Scientist: The target is an orphan protein from Sporomusa, possibly just one domain of it.

Target sequence: MLPLHFAIELETAINSQLTKLAAPDDIIPVITLIHNCQMNFLELLSAASTVNIDIAPYPLVTEDQLLGSDASWQQLTLHTNATNVSLQVFTTLWPIYMATGKTVQFYQQAAVNSAQPQTRLFFSSLSHVKKILCRRLDGIIQIYNNHYWGELGFAPFVLGKD

Starting minibinder: QFDFSLKNYSIDLFFLAAYFFLNLLEDGEDPEDAFRDLLSEFGFDFDEDDFEAELESRLDDDDDDDLDDDDYDFFKFLLRIYRFIKHQ

Colleague: All structures and binding effects here are computed, not measured in a laboratory.

Scientist: The first design changes binder Tyr9 to Ala and Leu25 to Met. Tyr9 lies against target Phe6, Gln105 and Phe106, and Leu25 against target Leu87 and Gln88. How would you characterise the impact on the bound state?

Colleague: It is predicted to be greatly destabilised, with no reliable placement of the binder. Alanine probably leaves the target's aromatic patch uncovered, though Met25 may contribute. The start remains our reference, the best design so far.

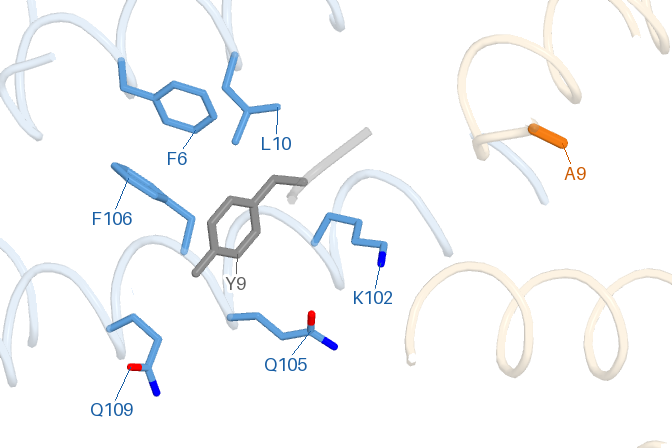
Tyr9 to Ala, overlaid on the reference pose near target Phe6, Gln105 and Phe106, with the old side chain gray, the new one orange and target residues blue. Throughout, dashed lines are the polar contacts of just the one model drawn; a bond that most other predictions lack is treated as absent in the text.

Scientist: Take Phe21 to Tyr and Leu22 to Glu. Both touch target Thr91, with Phe21 also meeting Leu87 and Leu22 meeting Gln88. Does this damage binding?

Colleague: It does; predicted binding suffers badly, and no dependable pose emerges. Burying a new hydroxyl and a charge there may be costly.

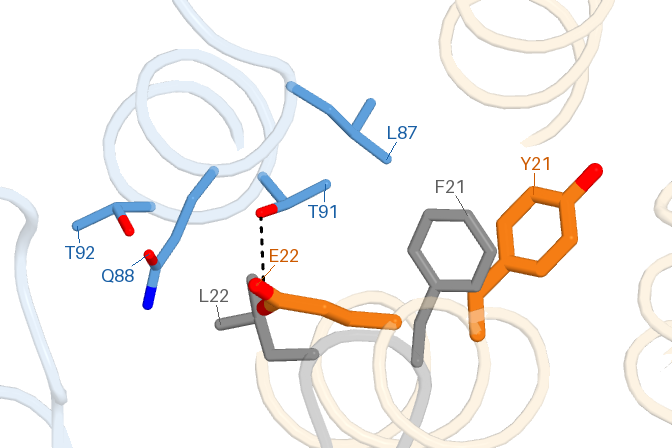
Phe21 to Tyr and Leu22 to Glu beside target Leu87, Gln88 and Thr91.

Scientist: Now Phe4 to Glu and Phe84 to Met. Phe4 nestles among target Pro3, Phe6, Phe106, Gln109 and Ala110, while Phe84 covers target Val85, Ser86, Leu87 and Phe90. Does this outperform the reference?

Colleague: No, it is predicted to underperform by far, and its placement is uncertain. Both greasy patches lose a ring, and glutamate seems especially ill suited to the first.

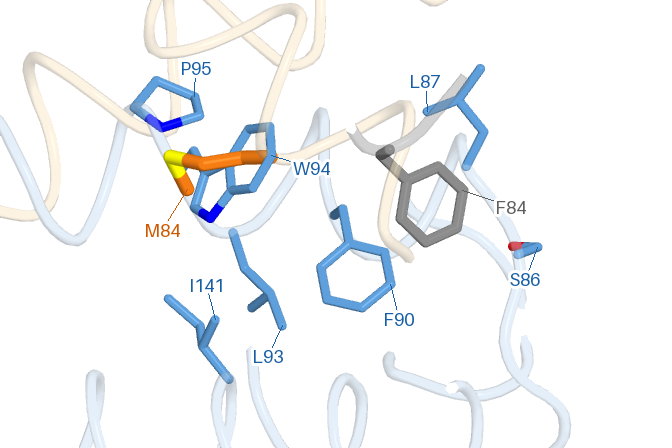
Phe84 to Met, overlaid on the reference pose near target Ser86, Leu87 and Phe90.

Scientist: Suppose Phe4 to Glu comes instead with Phe2 to Leu, in the same loop, where Phe2 touches target Gln109. What happens?

Colleague: Binding would probably weaken sharply, again without a trustworthy pose. The shared glutamate is the natural suspect, though it never appears alone.

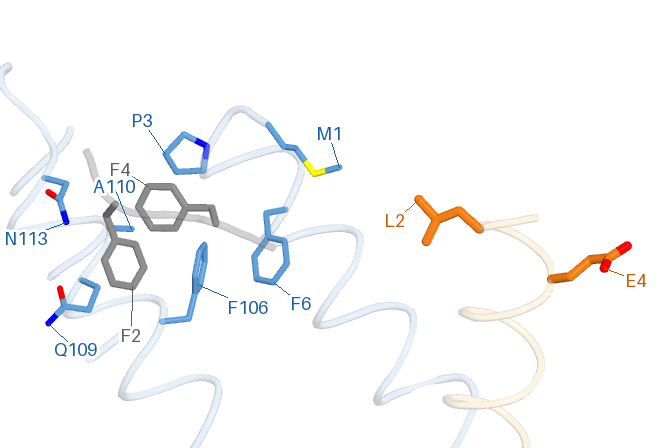
Phe4 to Glu and Phe2 to Leu, overlaid on the reference pose near target Phe6, Phe106 and Gln109.

Scientist: Where does a design with Phe4 to Trp, Leu6 to Ile and Phe84 to Met land? Leu6 rests on target Phe6, and the phenylalanines occupy the patches we just discussed.

Colleague: Below the reference in predicted binding. Trp4 keeps the old partners, Ile6 adds target Leu10, and Met84 shifts toward target Trp94 and Tyr148. A pose survives, suggesting position 4 accepts a ring more readily than a charge, but the contacts don't single out a culprit.

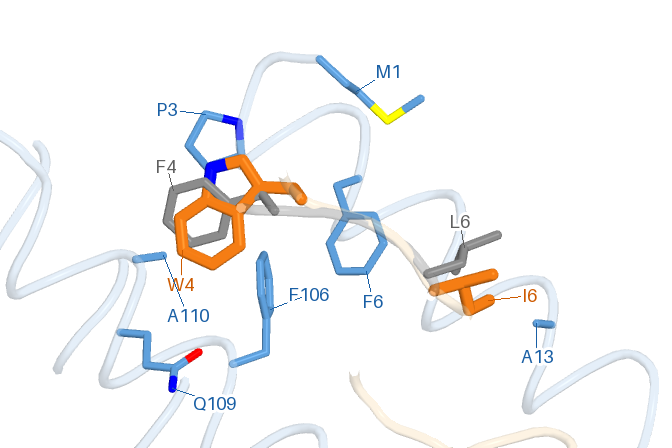
Phe4 to Trp and Leu6 to Ile near target Pro3, Phe6 and Phe106.

Scientist: Consider Leu22 to Asn and Asp73 to Glu. Leu22 contacts target Gln88 and Thr91; Asp73 touches target Met98 and forms a salt bridge with Lys102. How does the bound state respond?

Colleague: It is predicted to be stabilised, and this becomes the reference. Asn22 hydrogen-bonds to target Thr91 and Thr92, while Glu73 keeps Met98 but loses the salt bridge. A short, neutral amide plausibly suits those hydroxyls better than leucine or the earlier glutamate, though either edit could supply the gain.

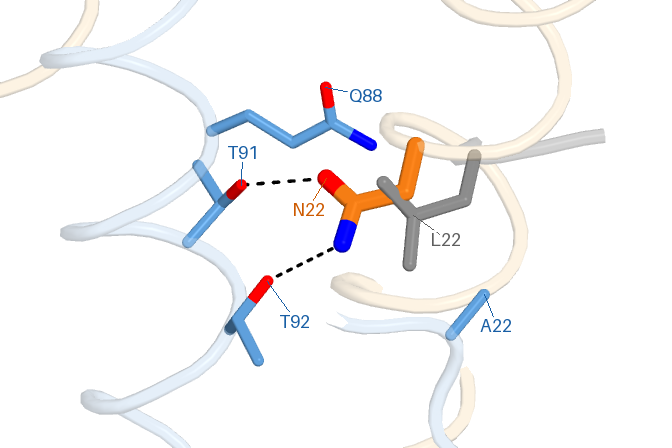
Leu22 to Asn beside target Gln88, Thr91 and Thr92.

Scientist: Next come Gln1 to Ser, Tyr19 to Gln and Phe74 to Trp. Gln1 has no lasting target contact, and Phe74 grazes target Trp94. Tyr19 hydrogen-bonds to target Gln17 and leans on Lys20 and Leu21. Is binding damaged?

Colleague: It isn't; predicted binding improves, and all three edits join the reference. Ser1 and Gln19 make no persistent contact, but Trp74 settles against target Trp94. Binder Asp12 now hydrogen-bonds to target Gln17, and binder Glu73 to target Tyr97, while Asn22 loses its Thr92 bond. The larger ring and new bonds may outweigh the losses.

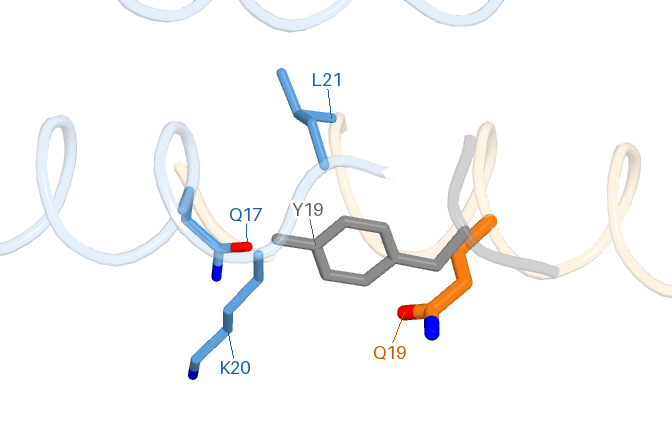
Tyr19 to Gln near target Gln17, Lys20 and Leu21.

Scientist: What about Phe14 to Asn and Glu29 to Val? Phe14 spans target Trp94, Pro95, Met98 and Lys102, while Glu29 has no steady partner on the target. Does this beat the reference?

Colleague: No, it is predicted to fall far short. Asn14 keeps only Pro95 and Met98, Val29 makes no lasting contact, and the bonds to target Gln17 and Tyr97 disappear. A small amide probably covers this largely nonpolar surface poorly.

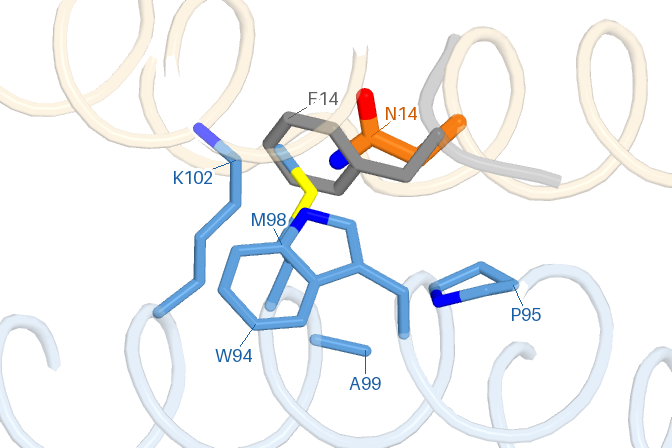
Phe14 to Asn among target Trp94, Pro95, Met98 and Lys102.

Scientist: Suppose we introduce Lys7 to Asn, Ser10 to Gly and Phe84 to Lys. Lys7 holds no target contact, Ser10 brushes target Lys102, and Phe84 now meets target Ser86, Leu87, Phe90 and Tyr148.

Colleague: Binding would probably weaken. Asn7 and Gly10 stay clear of the target, and Lys84 retains only Leu87 and Phe90. Lysine's chain may replace the ring imperfectly, and glycine may loosen the loop.

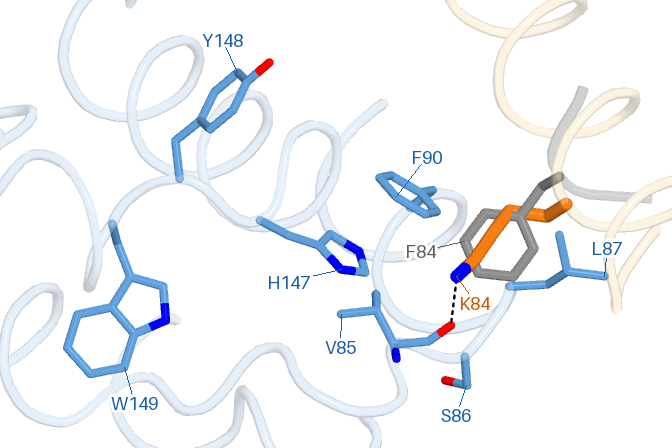
Phe84 to Lys near target Leu87, Phe90 and Tyr148.

Scientist: Combine Lys7 to Asn and Phe84 to Lys with Asn8 to Leu, another loop position without a regular target partner. Where does that land?

Colleague: Far below the reference, by prediction. Asn7 and Leu8 reach target Leu10, Leu8 also meets target Phe6, and Lys84 hydrogen-bonds to target Asn145. But the pose shifts: binder Phe4 loses target Gln109 and Ala110, and binder Leu6 loses Phe6. The new contacts seem to come at the expense of established ones.

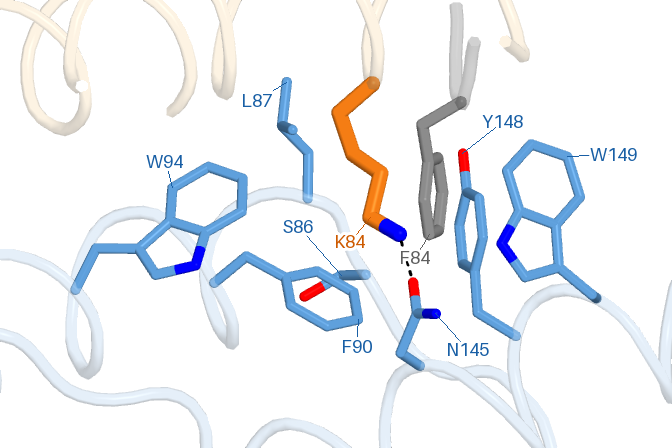
Phe84 to Lys near target Phe90, Trp94, Asn145 and Tyr148.

Scientist: Pair Lys7 to Asn with Asp12 to Glu, lengthening the side chain that hydrogen-bonds to target Gln17. What is the impact on the bound state?

Colleague: It is predicted to be destabilised. Glu12 merely skims Gln17, and Asn7 only brushes target Phe106. The extra carbon may spoil the hydrogen-bond geometry, though Asn7 could share the blame.

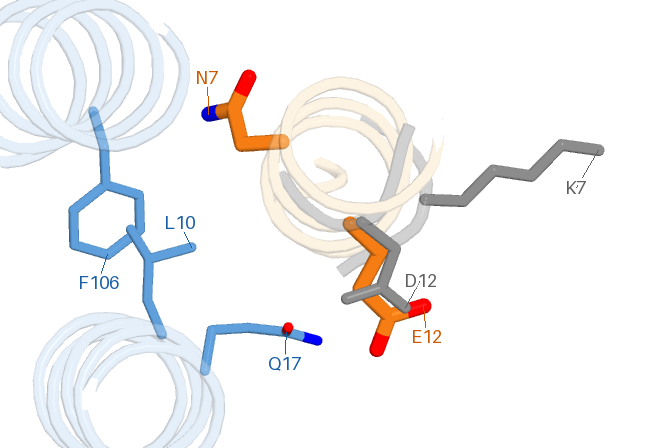
Asp12 to Glu and Lys7 to Asn near target Leu10, Gln17 and Phe106.

Scientist: Assess Glu73 to Gln, Phe77 to Tyr and Phe84 to Leu. Glu73 bonds to target Tyr97 and touches Met98, Phe77 contacts target Thr91 and Trp94, and Phe84 sits by target Leu87 and Phe90. Do they harm binding?

Colleague: They do; predicted binding suffers heavily. Gln73 loses Tyr97, Tyr77 loses Thr91, and Leu84 loses target Ser86. Though conservative, these edits may together loosen their shared helix's fit.

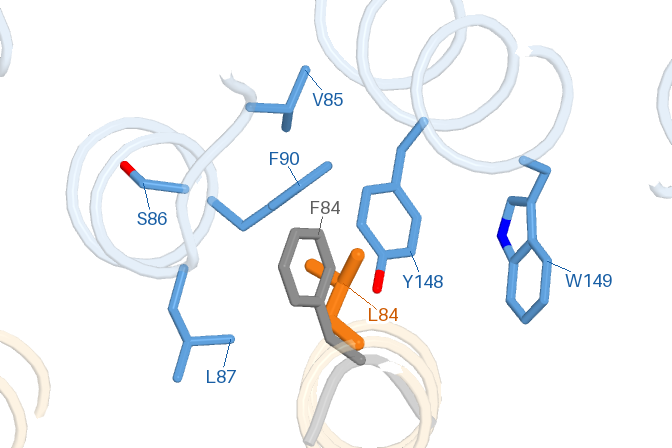
Phe84 to Leu near target Ser86, Leu87, Phe90 and Tyr148.

Scientist: Take Phe14 to Trp, Leu59 to Tyr and Phe84 to Val. Leu59 grazes target Gly160 and Lys161, and the phenylalanines sit by target Pro95 and Leu87, respectively. Does this outperform the reference?

Colleague: No, it is predicted to do much worse. Trp14 loses target Trp94 and Lys102, Tyr59 makes no stable contact, and Val84 keeps only Leu87. Since smaller and larger residues at 14 lose the same partners, shape probably matters there.

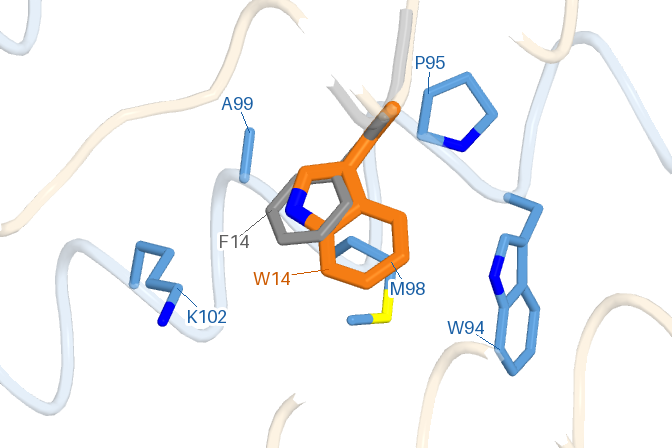
Phe14 to Trp among target Trp94, Pro95, Met98 and Lys102.

Scientist: Suppose we make Asp12 to Leu, Phe15 to Leu and Tyr72 to Trp. Asp12 bonds to target Gln17, and Phe15 fits among target Gln17, Leu21, Pro95, Ile96 and Ala99. Tyr72 touches target Gly160 and hydrogen-bonds to the Lys161 backbone.

Colleague: Binding would probably weaken greatly. Leu12 trades its bond for contact with target Ala13 and Ile14, Leu15 loses Leu21 and Ala99, and Trp72 disengages. The pose shifts, perhaps because polar anchors and a filling ring vanish together.

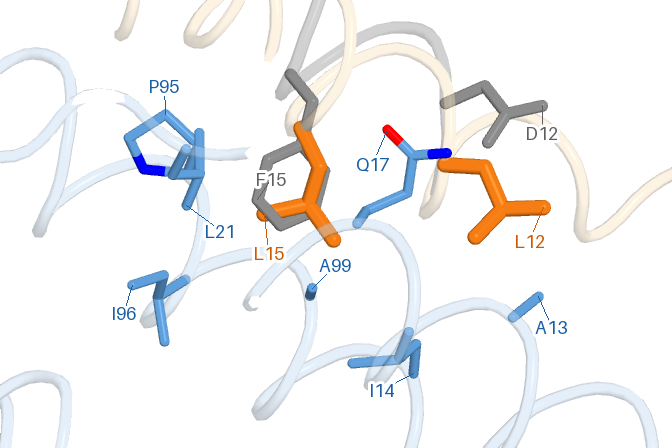
Phe15 to Leu and Asp12 to Leu near target Ile14, Gln17, Pro95 and Ile96.

Scientist: Where do Asp3 to Glu and Leu79 to Thr land? Asp3 has no sustained target contact, while Leu79 rests against target Leu159.

Colleague: Below the reference in predicted binding. Neither new residue holds the target; binder Lys76 also loses Leu159, and binder Glu73 loses target Tyr97. Threonine is probably too short and polar to cover that leucine.

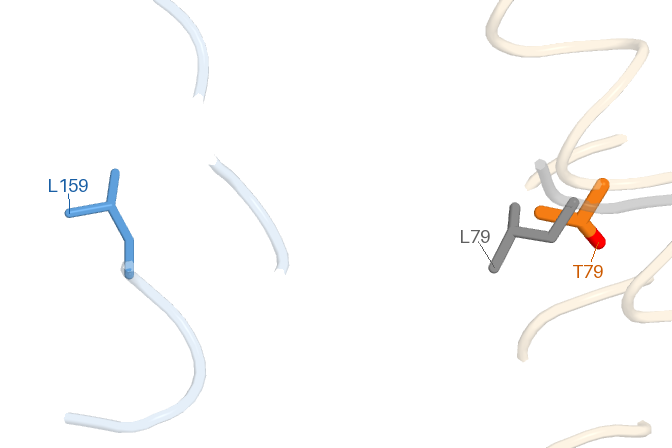
Leu79 to Thr beside target Leu159.

Scientist: Which design is best overall?

Colleague: The one carrying Gln1 to Ser, Tyr19 to Gln, Leu22 to Asn, Asp73 to Glu and Phe74 to Trp. It is predicted to bind far better than the start, with a confidently modelled interface.

Final sequence: SFDFSLKNYSIDLFFLAAQFFNNLLEDGEDPEDAFRDLLSEFGFDFDEDDFEAELESRLDDDDDDDLDDDDYEWFKFLLRIYRFIKHQ

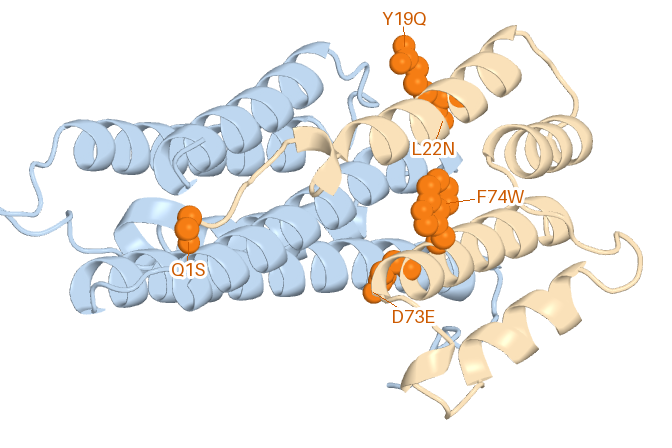
The final complex, with the target pale blue, the binder pale orange and side chains that differ from the start as orange spheres.

Scientist: So what does this target want from a binder?

Colleague: The predictions favor aromatic cover for its greasy patches, though edits came in groups, so individual roles are inferred. Binder Phe4 and Tyr9 cover target Phe6 and Phe106. Binder Phe14 and Phe15 flank target Pro95, binder Trp74 and Phe77 meet target Trp94, and binder Phe21 and Phe84 hold target Leu87. Binder Leu79 adds nonpolar contact with target Leu159.

They also favor polar groups with the right reach, pairing binder with target: Asp12 with Gln17, Asn22 with Thr91, Glu73 with Tyr97, Tyr72 with the Lys161 backbone, and Asp70 with Lys102. They argue against charge at binder position 4, shrinking Tyr9, resizing Phe14, replacing Phe84, and gaining contacts at the price of a shifted pose.